Editing a minibinder against a bacterial Rap1a immunity protein domain-containing protein

Target, a Rap1a immunity protein domain-containing protein: MIKHIIFFLPFFTLLNGQSNTGYDLLSDLKNNNKNATYTYWIGTVNGNIQGYEYGIWFALDYLTKNKIITSKEKEIFEKQFQLVLPNDFNEEDIFKVVWKYIDRNSNYRHMELPELTHIAIKNKLKKRSDK

Starting binder: MELEEAYDIYVANTFLSFLDAASSSERFSEEERKRIRKKYRKFKKFDDKEAAEIFVAAKRIAAEKGEDPEEIMRLFVELLEKYADER

Structure prediction before any mutation:
């Protein structure tokens, strides 16, 4: 499963973590039309999704191992929070979904990119399932 | 930023943010919320950057023994608790 593949990402050194907004993504892509700029935002968006899913899995596993929730509850919550990405979507496709969502929803552009990424993907998945 | 950098930041931040949200969520019973809040209280001492740094440290330690996700998680929580007690 895609979720299990995420667990084998390599180590790297201390991160310079700062949240970007949807506006930052749009402004940078508009003003800096180069391959490195696209690579940066593809990495940021996909890292947000993978880190979000792994962090949720860790939290649920932690609660289960501490017997705060049951294994049944863990299974229910995993299904609720899991983003099941289409097999035909690569990292660039995912980035484009997020980019289009931010571009089309000006009221949300001030939101931080991790939340926007999650919302955009859920929105895309809901529309595909409603067809 | 690079995928790996974003990944580590959001693993750590999502873990802590989920516990915080769960501690007040109606999806959990009152008893569950109280127990989550008790566990999470120690972790509130860390900002997002500190939490990410602790997660990276757990990954480095785990790499010496393999890259088992469950071992990384165990070390991450162990280090969070240790550093919280040292403050």
């Amino acid at each position: 499963m895609i979720k299990h593949i995420i667990f084998f990402l390599p180590f790297f050194t201390l991160l310079n973590g700062q949240s970007n907004t949807g506006y930052d993504l749009l402004s940078d892509l508009k003003n800096n039309n180069k391959n490195a700029t696209y690579t940066y935002w593809i990495g940021t968006v996909n890292g947000n999704i993978q880190g979000y899913e792994y962090g949720i899995w860790f939290a649920l596993d932690y609660l289960t191992k501490n017997k705060i929730i049951t294994s049944k509850e863990k299974e229910i919550f995993e299904k609720q929070f899991q983003l099941v990405l289409p097999n035909d979507f690569n990292e660039e496709d995912i980035f484009k979904v997020v980019w289009k969502y931010i571009d089309r929803n000006s009221n949300y552009r001030h939101m931080e990119l991790p939340e926007l990424t999650h919302i955009a993907i859920k929105n895309k998945l809901k529309k595909r399932s409603d067809k | 930023m690079e995928l790996e950098e974003a990944y580590d930041i959001y693993v750590a931040n999502t873990f802590l943010s989920f516990l915080d949200a769960a501690s007040s969520s109606e999806r959990f019973s009152e008893e569950e919320r109280k127990r989550i809040r008790k566990k999470y209280r120690k972790f509130k001492k860390f900002d997002d950057k500190e939490a990410a740094e602790i997660f990276v440290a757990a990954k480095r330690i785990a790499a010496e023994k393999g890259e088992d996700p469950e071992e990384i998680m165990r070390l991450f929580v162990e280090l969070l608790e240790k550093y919280a007690d040292e403050r």

All structures and effects on binding described here were computed, and none was measured.

The first step made the edit E53→V in the binder's third helix, and the variant was predicted to bind more weakly than the running best, then the starting design. E53 had no stable partner, whereas valine packed against target F11. Elsewhere, binder M1 lost contacts with target T44, and binder R35 left target I68. The new hydrophobic contact apparently did not repay those losses, and E53 stayed.

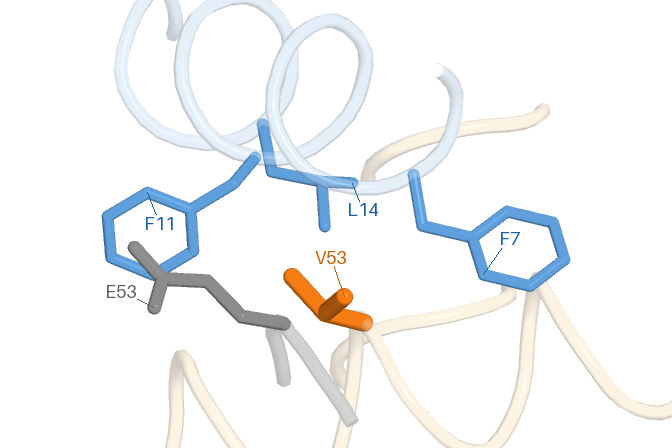
E53→V near target F7, F11 and L14, with the old side chain gray, the new one orange and target residues blue. Here and below, any dashes link polar atoms that lie close in one sampled model; only those that persist from model to model count as bonds in the text.

The second step tried I9→L in the first helix, and affinity probably rose above the running best. Neither isomer made a steady contact with the target, and the only other change was that binder M1 stopped packing against target T44. The contacts did not explain the gain, although leucine generally suits helices better than isoleucine does. L9 was carried forward.

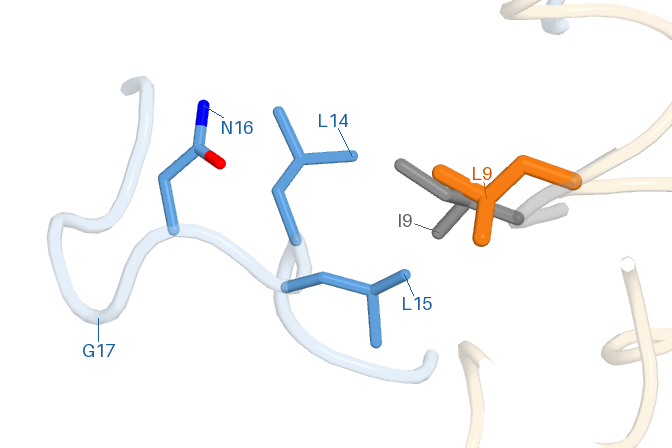
I9→L with target L14, L15, N16 and G17.

The third step combined R27→S and F43→R, which were predicted to weaken affinity greatly. Binder R27, in the loop after the first helix, had packed against target F77 and hydrogen-bonded to Q80, while binder F43, in the second helix, had only grazed target Y62. The variant had no reliable placement on the target. Serine may have been too short, or arginine may have disturbed an aromatic site, but the effects could not be separated. Both edits were dropped.

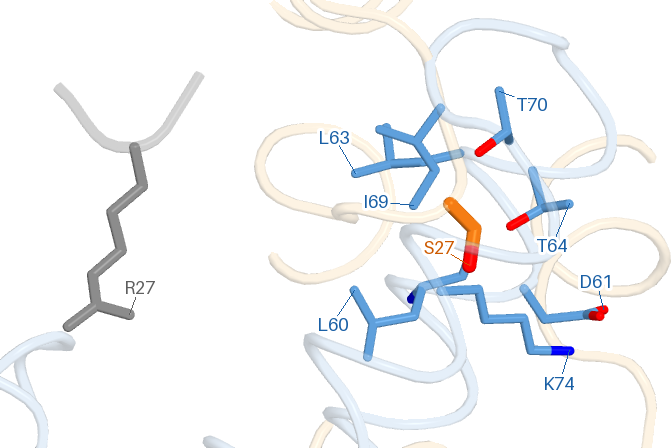
R27→S overlaid on the earlier pose, with target L60, L63, I69 and neighbors.

The fourth step paired F28→H with F43→Y, and computed affinity fell far below the running best. The binder's loop residue F28 had lain against target I69 and F77, a hydrophobic patch that plausibly suited histidine less well. Tyrosine added a hydroxyl to a ring that had scarcely reached target Y62. No dependable pose emerged to show which change mattered, and neither was kept.

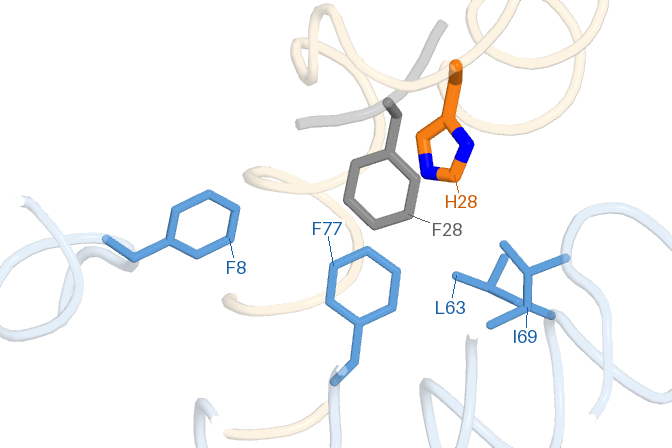
F28→H overlaid on the earlier pose, with target F8, L63, I69 and F77.

The fifth step introduced F15→N and R27→E, a variant expected to bind much more weakly than the running best. Binder F15, midway along the first helix, had packed against target F58, A59 and Y62, a surface that small, polar asparagine would cover poorly. Glutamate meanwhile reversed the binder's charge beside target F77 and Q80. Either could have contributed to the lack of a credible pose, and both were discarded.

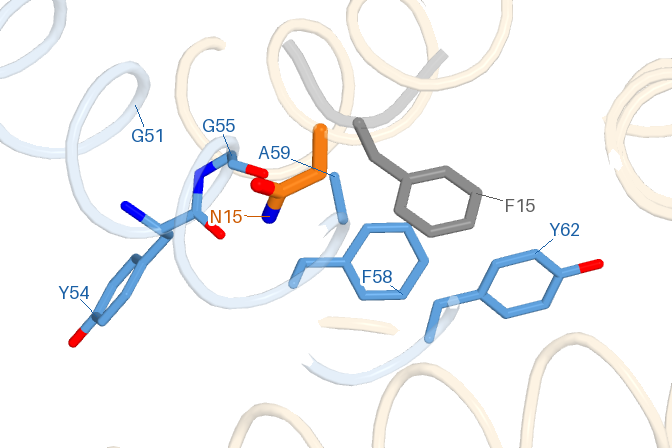
F15→N with target G55, F58, A59, Y62 and neighbors.

In the sixth step, with M1→L and V77→L, affinity probably sank far below the running best. Binder M1 had made backbone hydrogen bonds with target Y40 and T44 and packed against Y40. Binder V77, in the fourth helix, had rested on target Y62. Both replacements preserved hydrophobic character, yet the complex could no longer be modelled with confidence. Shape may have mattered at either site, and the pair was set aside.

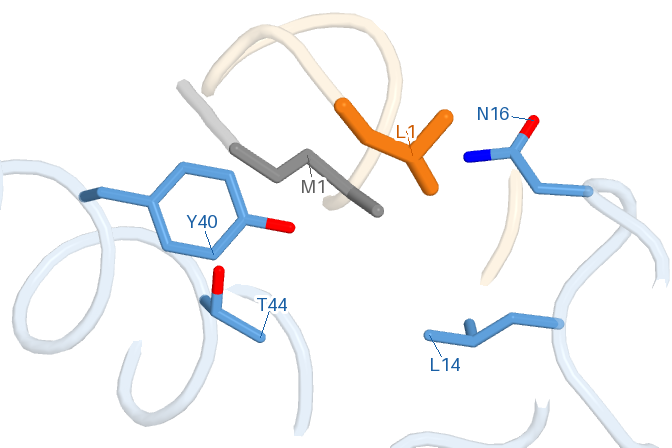
M1→L overlaid on the earlier pose, with target L14, N16, Y40 and T44.

The seventh step brought L3→R and A21→Y into the first helix, and together they improved predicted affinity. Binder L3 had packed against target G43, N46 and G47. Arginine kept G43 and reached target E91 to form a salt bridge. Binder A21 had only brushed target F8, whereas tyrosine packed against target F81.

Nearby contacts also rearranged: binder E2 replaced M1 in packing against target Y40, and binder Y7 traded target Y54 for G47. A complementary charge at one end of the helix and an aromatic contact at the other were both plausible benefits, but neither was tested alone. R3 and Y21 joined L9 in the running best.

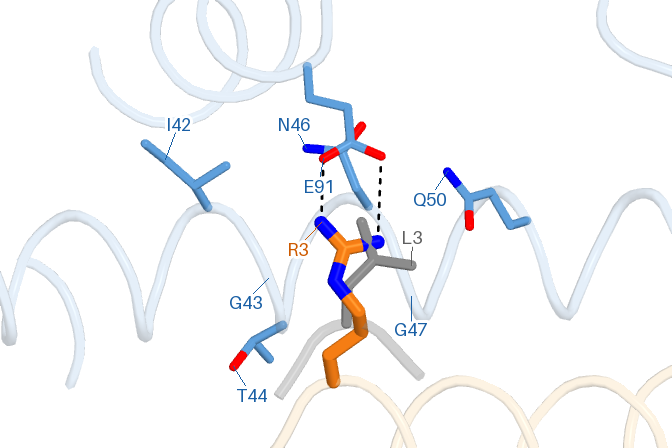
L3→R with target G43, N46, G47, E91 and neighbors.

The eighth step made M1→T alone, and modelled affinity dropped sharply relative to the running best. Binder M1 had been hydrogen-bonding through its backbone to target N20, Y40 and T44, but threonine held no lasting contact. Binder Y7 also left target G47, although binder K39 gained packing on target N66. Since threonine has the same backbone atoms, methionine's side chain may have helped position the terminus for those bonds. M1 was retained.

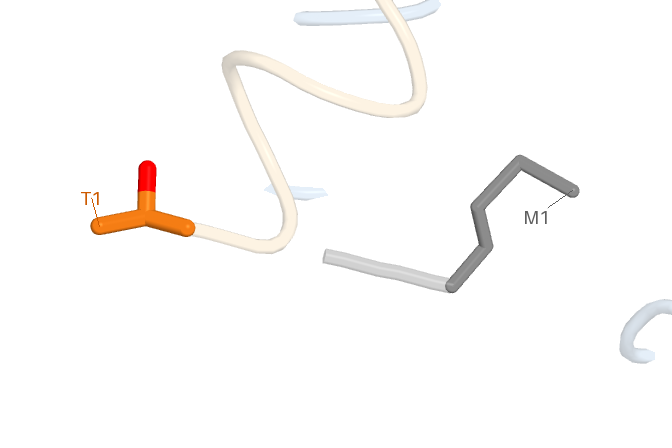
M1→T, with the old binder overlaid on the new pose and no target residue close enough to draw.

The ninth step joined M1→V to D47→I, and this variant was predicted to bind far less well than the running best. Like threonine, valine lost the terminal hydrogen bonds. Binder position 47, in the loop before the third helix, had no steady target contact with either side chain. The pose shifted, and binder Y7, L19 and E32 lost target G47, Y62 and I68, respectively, while binder F18 gained target F77 and binder K39 gained I68. The released terminus could have contributed, but so could the loop edit. Neither was adopted.

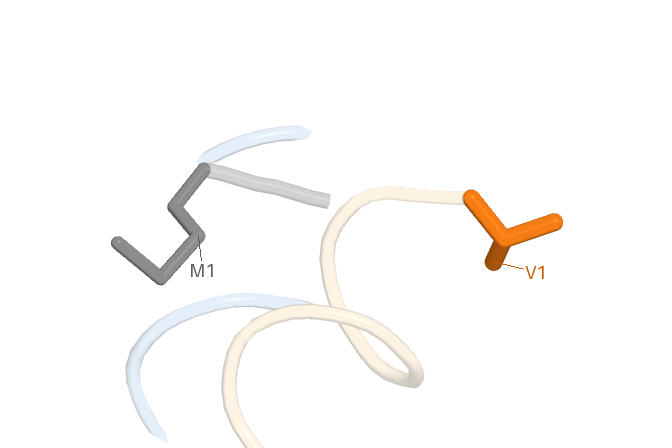
M1→V, with the old binder overlaid on the new pose and no target residue within drawing range.

The tenth step tested F15→K, and affinity probably fell well below the running best. The ring that had covered target F58, A59 and Y62 gave way to a flexible, charged chain, and no trustworthy pose remained. Burying lysine there without a counter-charge would be costly. This single edit, consistent with the earlier asparagine variant, suggested that the site needed a large nonpolar group, so F15 stayed.

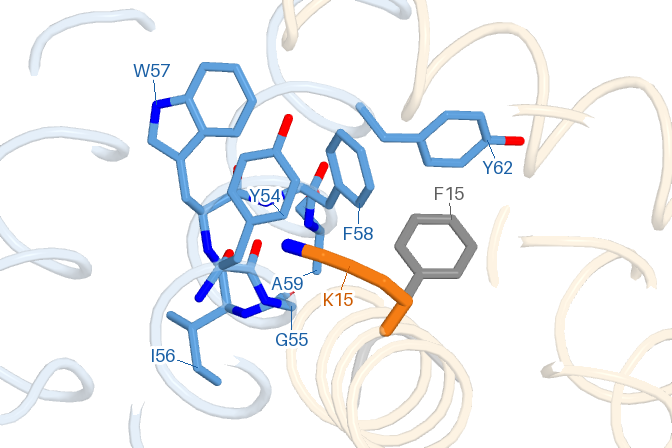
F15→K overlaid on the earlier pose, with target F58, A59, Y62 and neighbors.

The eleventh step combined F28→V with E81→K in the fourth helix, leaving predicted affinity about as it was. Valine kept target F77 and exchanged I69 for E73, while lysine lost the glutamate's faint contact with target Y62. Among other changes, binder Y21 gained a hydrogen bond to target Q80, and binder R35 lost one to the backbone of target N66. Gains and losses may have balanced. A smaller hydrophobic residue seemed tolerable at 28, at least in this pairing, but the running best was unchanged.

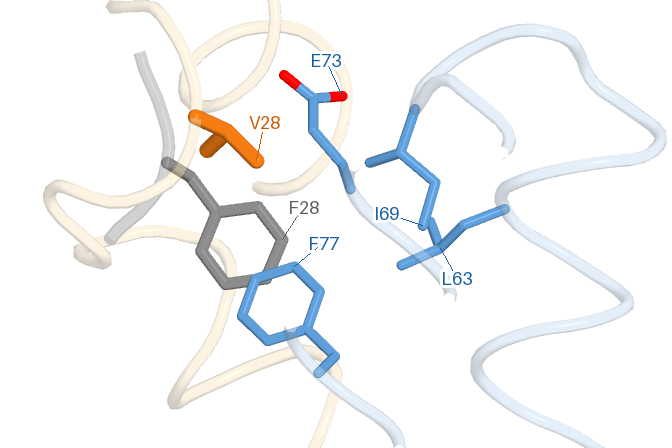
F28→V with target L63, I69, E73 and F77.

The twelfth step made V11→W and L19→G in the first helix, and computed affinity decreased steeply relative to the running best. Tryptophan kept valine's contacts with target G51, Y54 and F58 and added G55. Glycine gave up leucine's packing on target Y62 and L63, and binder R27 and R35 lost hydrogen bonds to target Q80 and N66. Glycine both removes hydrophobic surface and destabilizes helices, making it a reasonable suspect, though tryptophan's bulk could also have hurt. Both were dropped.

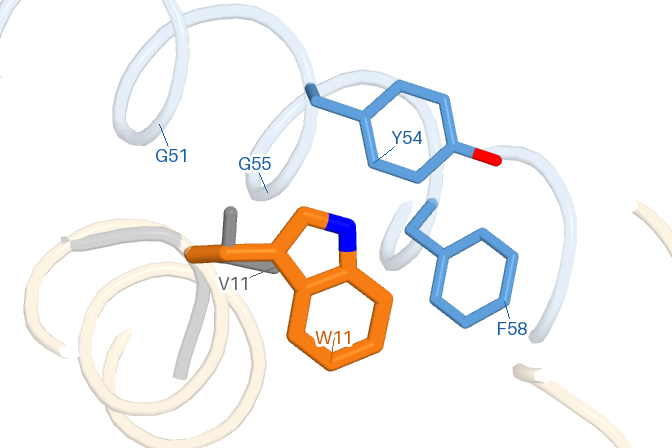
V11→W with target G51, Y54, G55 and F58.

The thirteenth step tried D47→I by itself, and the variant was expected to bind much more weakly than the running best. Binder D47 had no stable target contact, yet its replacement left the binder without a convincing pose. The contacts offered no explanation. Aspartate often stabilizes turns and the starts of helices, so it may have supported the binder's own fold. This edit could also have accounted for the ninth step's result without M1→V. D47 was kept.

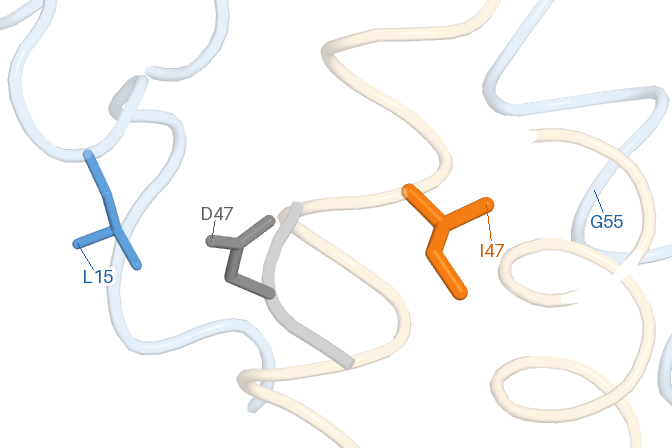
D47→I overlaid on the earlier pose, with target L15 and G55.

The fourteenth step made D48→E in the third helix, and affinity probably stayed level with the running best. Aspartate had just skimmed target F11, while the longer glutamate packed against target F12 and L15. A charged side chain presumably gained little from meeting those nonpolar residues, and the edit was not carried forward.

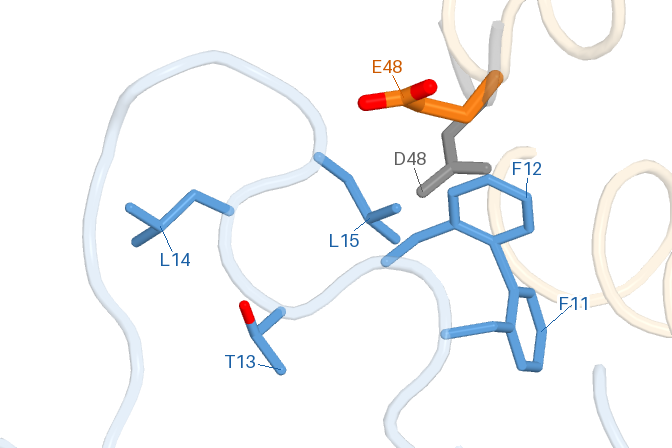
D48→E with target F11, F12, L15 and neighbors.

The fifteenth step introduced R27→N, which left predicted affinity essentially unchanged. Asparagine preserved arginine's hydrogen bond to target Q80. Elsewhere, binder R3 gained a hydrogen bond to target Q50, and binder Y10 gained packing on target Y52. Neither length nor positive charge therefore seemed essential at 27, which left open whether the earlier serine and glutamate variants had suffered mainly from their accompanying edits. R27 remained.

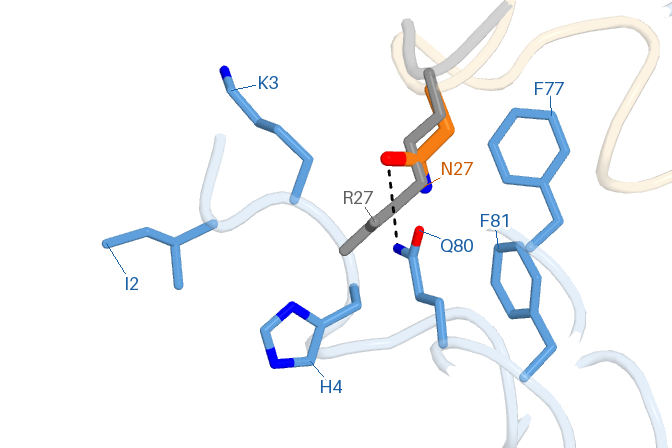
R27→N with target F77, Q80, F81 and neighbors.

The sixteenth step paired Y10→G with E70→A, and modelled affinity decreased greatly relative to the running best. Binder Y10, in the first helix, had packed against target F12, N48, G51 and P114, whereas glycine offered only a backbone hydrogen bond to N48. In the fourth helix, alanine removed E70's salt bridge to target K65. The pose shifted, and binder R35 lost its bond to target N66. Losing either the ring or the charge pair could have been costly, and neither edit was kept.

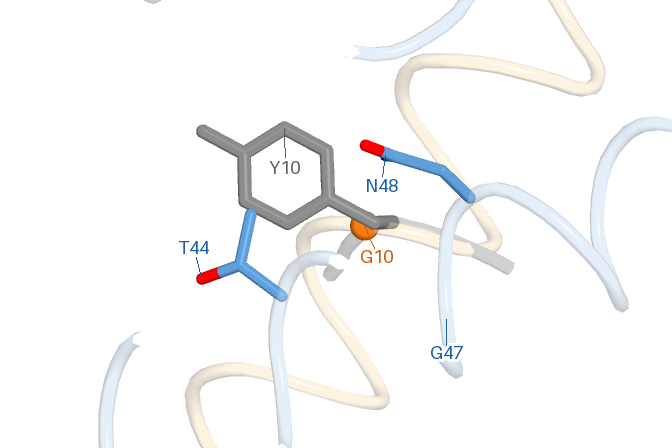
Y10→G, with the old binder overlaid on the new pose, and target T44, G47 and N48.

The best design overall came from the seventh step and carried L3→R, I9→L and A21→Y. It had a confidently modelled interface and was predicted to bind far better than the start.

Final binder: MEREEAYDLYVANTFLSFLDYASSSERFSEEERKRIRKKYRKFKKFDDKEAAEIFVAAKRIAAEKGEDPEEIMRLFVELLEKYADER

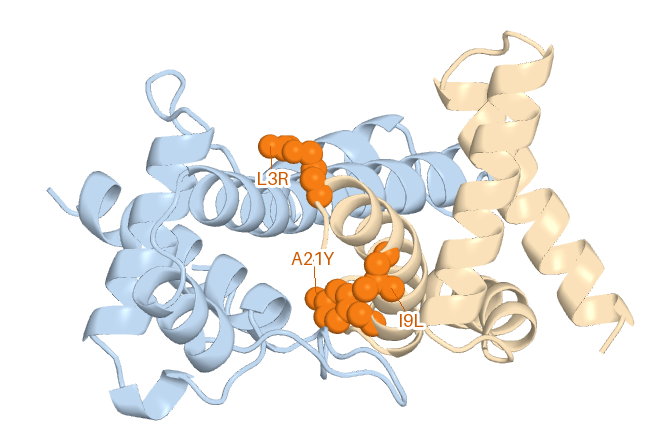
The final complex, with the target pale blue, the binder pale orange and side chains that differ from the start as orange spheres.

Taken together, the predictions favored a binder whose first helix laid nonpolar and aromatic side chains along the target's glycine-rich helical surface. Binder Y7, Y10, V11 and T14 covered the stretch around target G47, G51 and G55, while F15, F18 and L19 covered target I56, F58, A59, L60, Y62 and L63. The clearest case for a large hydrophobic residue was at binder position 15. At the ends of this helix, arginine at 3 facing target E91 and tyrosine at 21 facing target F81 were favored as a pair, with leucine at 9 helping for unclear reasons.

Around that core, the favored design kept methionine at 1, a hydrogen-bonding side chain at 27 for target Q80, a hydrophobic one at 28 for target F77, and glutamate at 70 opposite target K65, though the last two were only edited in combinations. The predictions argued against polar or charged residues at 15, replacing M1, and putting isoleucine in place of D47. More tentatively, they disfavored glycine at 10 or 19. Added contacts from positions 48 and 53 to the target's F11, F12 and L15 brought no predicted benefit.